The target was the HTH-type transcriptional repressor Bm3R1, from Bacillota.

Target sequence: MGKREDILTATLELITEEGLQSVTFAKIFKRANVGSGTLYNYFQNKEELVNALYKEIIRHMSDFCIQNYDPAAPLYERFKFFLKKIADFSIAYPKEHWLVDNFSHSPYISEELRNIEDPTMKEFFAVILEGQKQGLIREMDIMLCCSIAGGIVTSVIKGYLNGKYLLTEVEIQQTIEACWKAVKV

Starting minibinder sequence: MRDELKNLSKEELEALLKKAKKAMAKLEAIIREIKAEGPGGENAEILKFLMKRYNRFHVAAIMYENELRRR

In silico complex, binder last:
């Protein structure tokens, strides 16, 4: 694992532990076990570093969620696929998911990065739109539909990670079914 | 861990996935049994510890399964 990745990992850990405002380059190169000169070879300032971290996490989440997607599958199966992937990612990479959730509107994130086309999100939007055209998903703003379904998953995973209940494959499927019921006609 | 998983054979990943799922099933049974005994302060701490263990195997299972599907 390279020094750039060590710096990014350390930055994510510090942000999730202390919050973005308290994170400094001094804390980062200590956590990453790199020299200050090495850190500046990769990133000139905190804003550049945070943007690079966010970009890498968006790519990771997008690649994870689209892997093995079958666009020819029935609509409900495609809907379940993306929600299962979001759940799995949130369980496997909780710090990464947290950062995306909390930083999408941060002033540290450039407008270019906020507007970057995410092919995975584009595919999920297409599933919602197709469901609406077929009369299976309620006529409402597509972003609102995604927020409702994603919000249910995110809230359920948060409770599980905090130890409030167990989440087996059965409960995950029940959660996905609840997401469908929340947005279906 | 992603780099480490890429160096494992399909058979090694399948064995690790099977072990993780077996551990999850055992922990699920223990957790459900303790919950059936009713609420208690001492049980709350034990449940928290066991649920963290369950989560650790859950994370591993997701990662092994994802790597297997990638191949």
């Amino acid at each position: 694992m390279g020094k750039r990745e060590d710096i990014l990992t350390a930055t994510l850990e510090l942000i999730t532990e202390e919050g973005l405002q308290s994170v400094t380059f001094a804390k980062i190169f200590k956590r990453a076990n790199v020299g200050s000169g090495t850190l500046y070879n990769y990133f000139q300032n905190k804003e550049e570093l945070v943007n690079a971290l966010y970009k890498e996490i968006i790519r990771h989440m997008s690649d994870f969620c689209i892997q093995n997607y079958d666009p020819a599958a029935p609509l409900y199966e495609r809907f379940k696929f993306f929600l299962k992937k979001i759940a799995d990612f949130s369980i496997a990479y909780p710090k990464e998911h947290w950062l995306v959730d909390n930083f999408s509107h941060s002033p540290y994130i450039s407008e270019e990065l906020r507007n970057i086309e995410d092919p995975t999100m584009k595919e999920f939007f297409a599933v919602i739109l197709e469901g609406q055209k077929q009369g299976l998903i309620r006529e409402m703003d597509i972003m609102l539909c995604c927020s409702i379904a994603g919000g249910i998953v995110t809230s359920v995973i948060k409770g599980y990670l905090n130890g409030k209940y167990l989440l087996t494959e059965v409960e995950i499927q029940q959660t996905i079914e609840a997401c469908w019921k929340a947005v279906k006609v | 861990m992603r780099d480490e998983l890429k160096n494992l054979s399909k058979e090694e990943l399948e064995a690790l996935l099977k072990k993780a799922k077996k551990a999850m099933a055992k922990l699920e049974a223990i957790i459900r049994e303790i919950k059936a005994e009713g609420p208690g302060g001492e049980n709350a701490e034990i449940l928290k510890f066991l649920m963290k263990r369950y989560n650790r195997f859950h994370v591993a299972a997701i990662m092994y399964e994802n790597e297997l599907r990638r191949r």

All structures and all shifts in binding were computed, not measured.

The first variant changed the binder's alanine 29 to lysine, valine 59 to methionine and isoleucine 62 to methionine. Ala29 had no stable contact, Val59 lay against target Ile91 and Ala92, and Ile62 touched those residues plus Phe64 and Asp88. The complex was predicted to be far weaker than with the starting sequence, which remained the working design. Lys29 found no partner, Met59 traded target Ile91 for Pro94, and Met62 lost Phe64. The flexible methionines may have fitted this surface poorly, though no change was isolated.

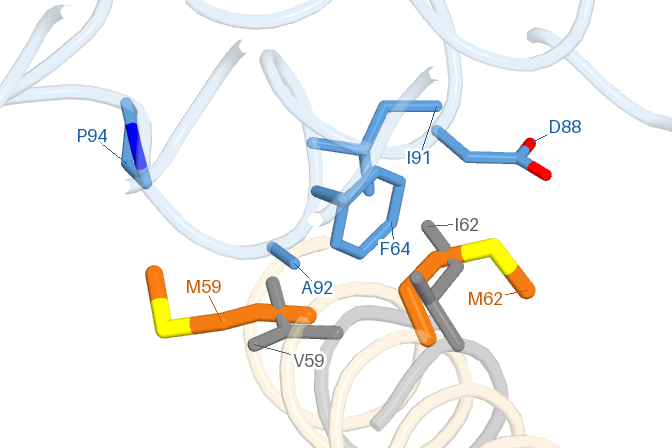
Isoleucine 62 to methionine and valine 59 to methionine near target Phe64, Ile91 and Ala92, with old side chains gray, new ones orange and target residues blue. Dashes in these pictures mark polar contacts in a single prediction; the description keeps to bonds found in a majority of the models.

The next variant changed isoleucine 31 to threonine, isoleucine 62 to valine and asparagine 66 to tyrosine. Ile31 had grazed target Leu166, Ile62 had sat in the patch around target Ile91, and Asn66 had touched target Phe64 while hydrogen bonding to Gln67. Together the changes compromised predicted affinity. Thr31 settled against target Leu166, but Val62 lost Ile91, and Tyr66 retained only the backbone hydrogen bond to Gln67. Valine may have been too short to fill the patch.

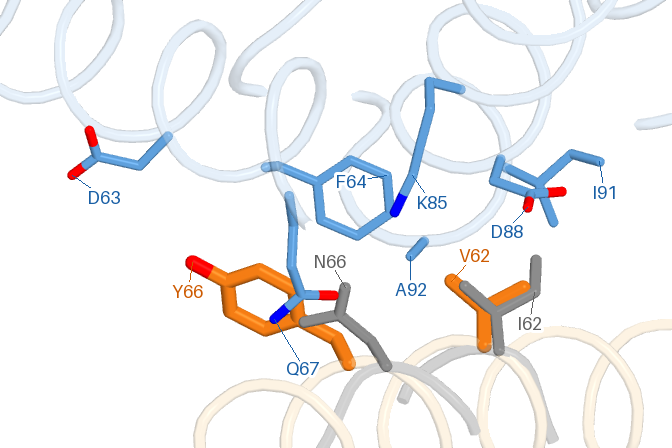
Isoleucine 62 to valine and asparagine 66 to tyrosine, with target Phe64, Gln67 and Ile91.

Arginine 69 to tyrosine replaced a positive charge lying close to the target's likewise positive Lys85. In terms of predicted binding, this left the binder on par with the working design, and it was not kept. Tyr69 rested against target Gln67 and Asn68, so neither those contacts nor removing the charge appeared to matter much.

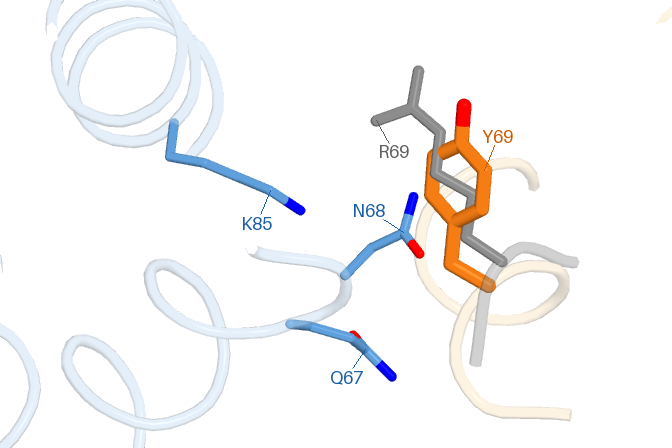
Arginine 69 to tyrosine, with target Gln67, Asn68 and Lys85.

Arginine 2 to isoleucine came with valine 59 to isoleucine and isoleucine 62 to leucine. Arg2 had hydrogen bonded to target His60, while the other two had shared target Ile91 and Ala92. In this variant, modelled recognition of the target was far poorer. Ile2 met target Tyr93 instead, Ile59 kept valine's partners, and Leu62 lost target Phe64. Binder Asn66 also lost its hydrogen bonds to target Gln67. Different branching at position 62 may have disturbed the seating of the third helix, although the other changes could have contributed.

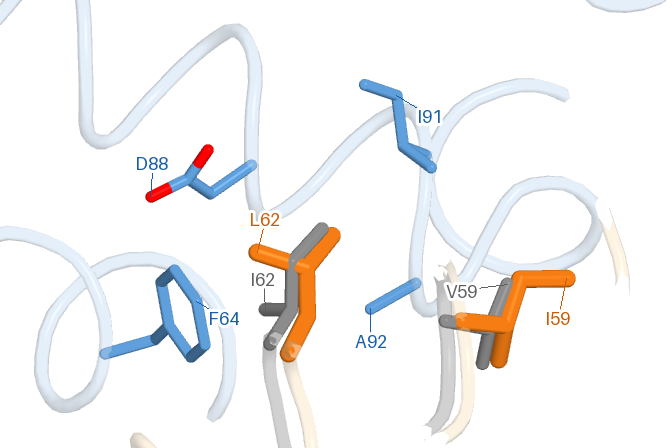
Isoleucine 62 to leucine and valine 59 to isoleucine, with target Phe64, Asp88, Ile91 and Ala92.

Isoleucine 62 to arginine altered only the residue lying among target Phe64, Asp88, Ile91 and Ala92. When it was introduced into the working design, predicted binding declined sharply. The binder could not be placed reliably, so its new contacts were unknown. A long, charged side chain probably did not suit this mostly nonpolar patch, even with Asp88 nearby.

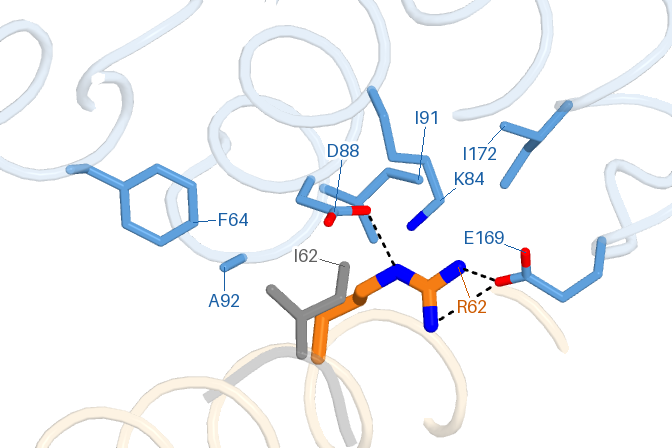
Isoleucine 62 to arginine, with target Phe64, Asp88, Ile91 and Ala92.

Valine 59 to proline replaced the neighbouring contact with target Ile91 and Ala92. The complex was predicted to hold about as tightly as the working design's, and valine stayed. Pro59 touched the same residues. Proline usually strains a helix, but its compact nonpolar ring apparently served here.

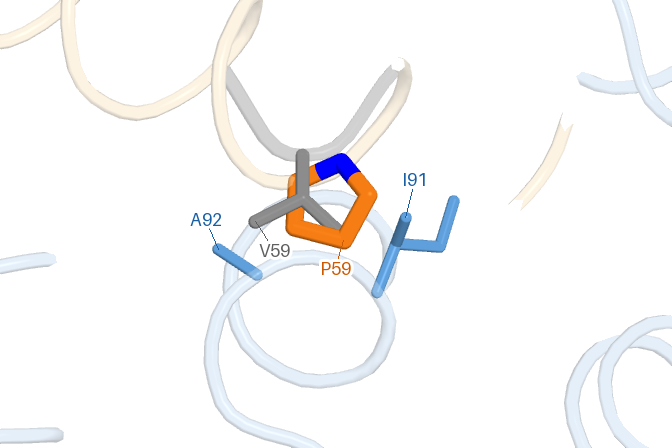
Valine 59 to proline, with target Ile91 and Ala92.

Another variant combined glutamate 28 to arginine, methionine 63 to serine and arginine 70 to histidine. On the target, Glu28 had touched Leu166 and Thr168, Met63 had covered Ala92 and Tyr93, and Arg70 had leaned on Gln67. These changes severely compromised computed affinity. Arg28 and His70 kept the old partners, but Ser63 made no lasting contact, and binder Arg32 lost its salt bridge to target Glu171. Lost nonpolar coverage at position 63 and a new positive charge beside Arg32 were both plausible causes.

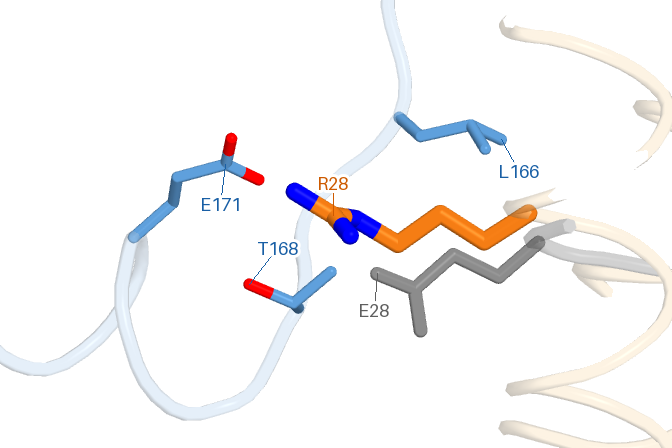
Glutamate 28 to arginine, with target Leu166, Thr168 and Glu171.

Asparagine 66 to tryptophan enlarged the residue that touched target Phe64 and hydrogen bonded to Gln67. For binding, the result was expected to be on par with the working design, so it was set aside. Trp66 lay against both residues but kept only the backbone hydrogen bond. Added surface contact may have offset the lost polar interaction.

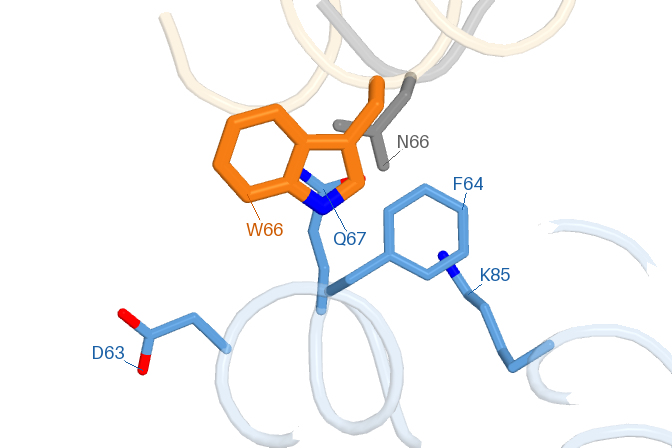
Asparagine 66 to tryptophan, with target Phe64 and Gln67.

Glutamate 28 to threonine, methionine 63 to tyrosine and asparagine 66 to serine were tried together. The old residues had met target Leu166 and Thr168, Ala92 and Tyr93, and Phe64 and Gln67, respectively. Predicted recognition of the target was intact, and the working design stood. Thr28 and Tyr63 kept those contacts, with Tyr63 adding a hydrogen bond to the target backbone at Ala92. Ser66 stayed bonded to Gln67 but lost Phe64, and binder Glu65 approached the like charge of target Asp88. Gains and losses may have cancelled.

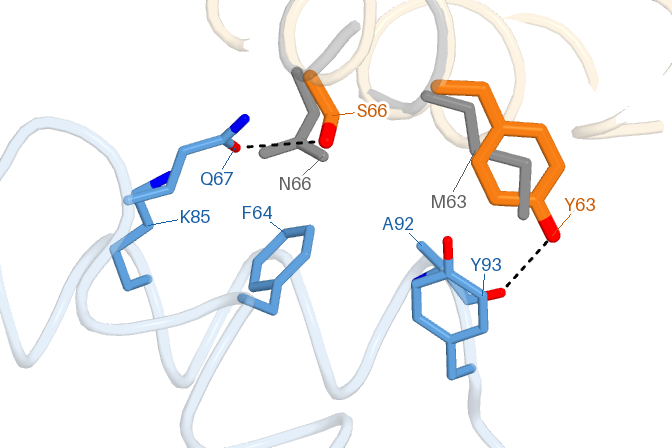
Asparagine 66 to serine and methionine 63 to tyrosine, with target Phe64, Gln67, Ala92 and Tyr93.

Asparagine 66 to leucine removed the polar amide beside target Phe64 and Gln67. With this change in the working design, computed binding held steady, and it was not adopted. Leu66 touched both residues and, like tryptophan, kept only the backbone hydrogen bond. Binder Ile62 lost target Phe64 and Ala92, and binder Met63 lost Ala92, suggesting that these particular contacts were dispensable.

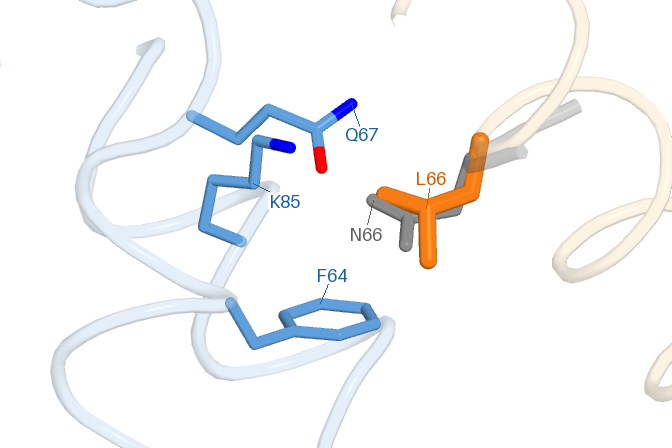
Asparagine 66 to leucine, with target Phe64, Gln67 and Lys85.

Asparagine 66 to histidine placed a small polar ring at the same contact with target Phe64 and Gln67. The complex was predicted to be tighter, and this variant became the working design. His66 lay against both residues while preserving asparagine's hydrogen bonding to Gln67. That combination was the likely advantage, since tryptophan and leucine had gained similar contact only at the expense of hydrogen bonding.

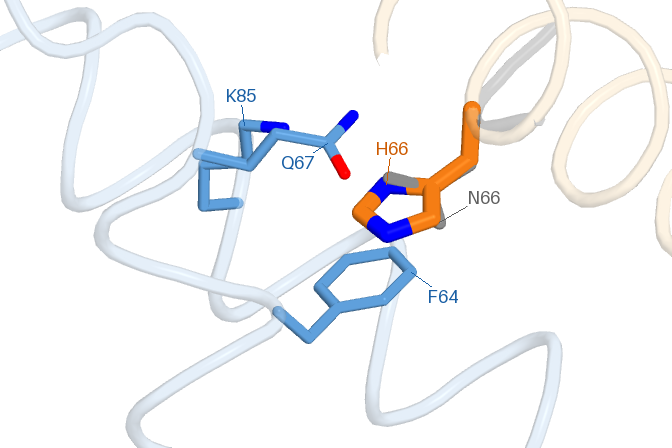
Asparagine 66 to histidine, with target Phe64, Gln67 and Lys85.

With His66 in place, lysine 26 to arginine altered a second-helix residue that had no persistent target contact. The change spared predicted affinity and was not carried forward. Arg26 also stayed clear of the target, which probably explained the lack of effect.

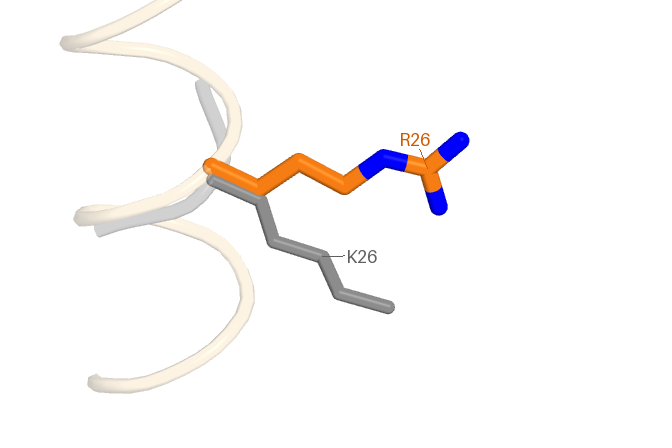
Lysine 26 to arginine, with no target residue close enough to draw.

Glutamate 28 to aspartate was combined with histidine 66 to lysine and arginine 70 to lysine. Glu28 had touched target Leu166 and Thr168, His66 had engaged target Phe64 and Gln67, and Arg70 had also met Gln67. In terms of modelled binding, the variant was far inferior to the working design. Asp28 kept its partners, but Lys66 held Gln67 only through the backbone hydrogen bond, and Lys70 scarcely reached it. A looser hold on target Gln67 was the likely cause, though no single change could be blamed.

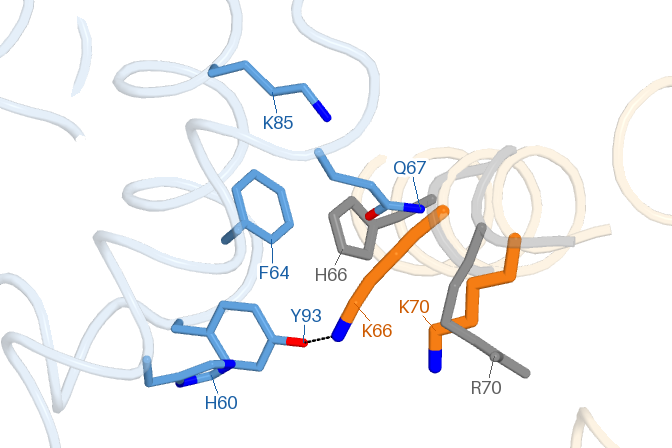
Histidine 66 to lysine and arginine 70 to lysine, with target Phe64 and Gln67.

Arginine 70 to valine shortened a side chain lying along target Gln67. In this variant, predicted recognition of the target was poorer. Val70 still touched Gln67, but the backbone hydrogen bond between that residue and binder His66 disappeared. Arginine's reach, or its greater preference for a helix, may have supported this end of the interface.

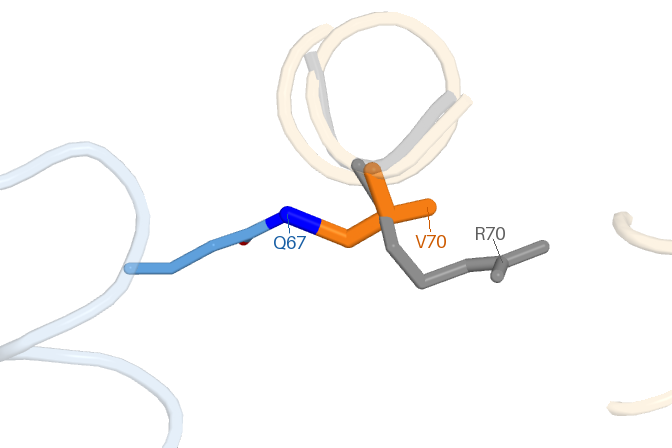
Arginine 70 to valine, with target Gln67.

Lysine 48 to glutamine removed a charge from a third-helix position without a regular target partner. When it entered the working design, predicted binding held steady, and lysine was retained. Gln48 found no partner either, so this charge seemed unimportant to the interface.

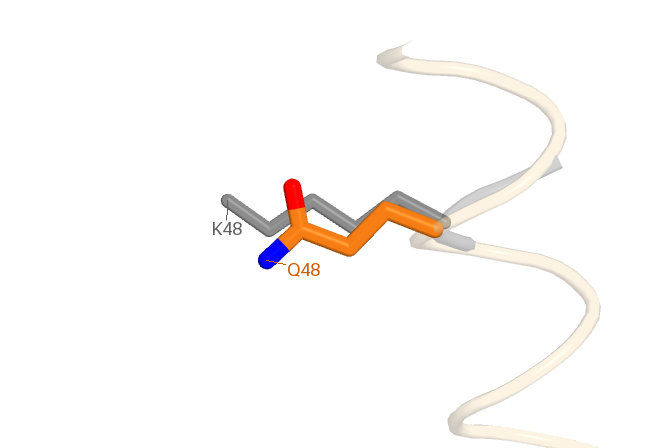
Lysine 48 to glutamine, with no target residue close enough to draw.

Arginine 2 to glutamate came with asparagine 55 to glutamine and methionine 63 to leucine. In the working design, Arg2 no longer had a stable contact, Asn55 only brushed target Ile91, Tyr160 and Leu161, and Met63 covered target Ala92 and Tyr93. The complex was predicted to be tighter than the working design's, and all three changes were kept. Glu2 touched and hydrogen bonded to target His60 and Tyr93, while Gln55 lay against target Tyr160 and bonded to its backbone. Leu63 preserved methionine's contacts, and binder Met51 gained target Leu166. Glutamate's ability to accept hydrogen bonds and glutamine's extra reach plausibly helped, but the contributions were not separated.

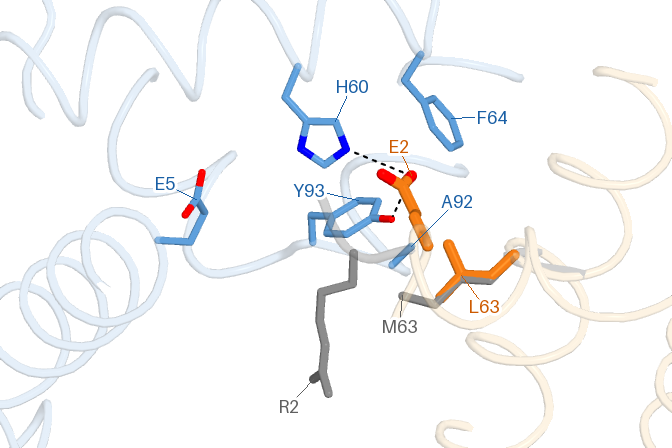
Arginine 2 to glutamate and methionine 63 to leucine, with target His60, Ala92 and Tyr93.

The best design overall carried Glu2, Gln55, Leu63 and His66, and was predicted to bind better than the start, with a confidently modelled interface.

Final sequence: MEDELKNLSKEELEALLKKAKKAMAKLEAIIREIKAEGPGGENAEILKFLMKRYQRFHVAAILYEHELRRR

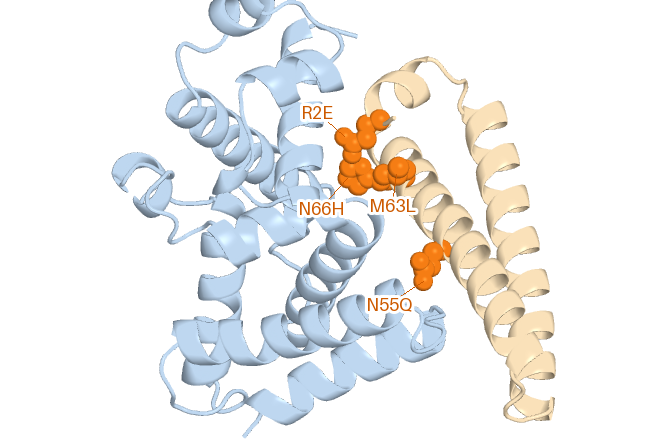
The final complex, with the target pale blue, the binder pale orange and side chains that differ from the start as orange spheres.

The predictions favored a third helix presenting nonpolar side chains to target Ile91, Ala92 and Tyr93. That meant isoleucine at binder position 62, a compact residue such as valine at 59, and leucine or methionine at 63. At target Phe64 and Gln67 they favored His66, which offered both ring contact and hydrogen bonding, backed by Arg70. Glu2 and Gln55 added polar links to target His60, Tyr93 and Tyr160, though they were favored only as a set with Leu63. Binder Met51, Tyr54 and His58 lined the target stretch from Tyr160 to Leu166, and binder Arg32 paired with target Glu171, but none of these was varied.

The predictions argued against replacing Ile62, since every variant that did so fared worse, although only arginine was tested alone. They also disfavored valine at 70 and, less certainly, serine at 63, arginine at 28 and lysines at 66 and 70, which appeared only alongside other changes.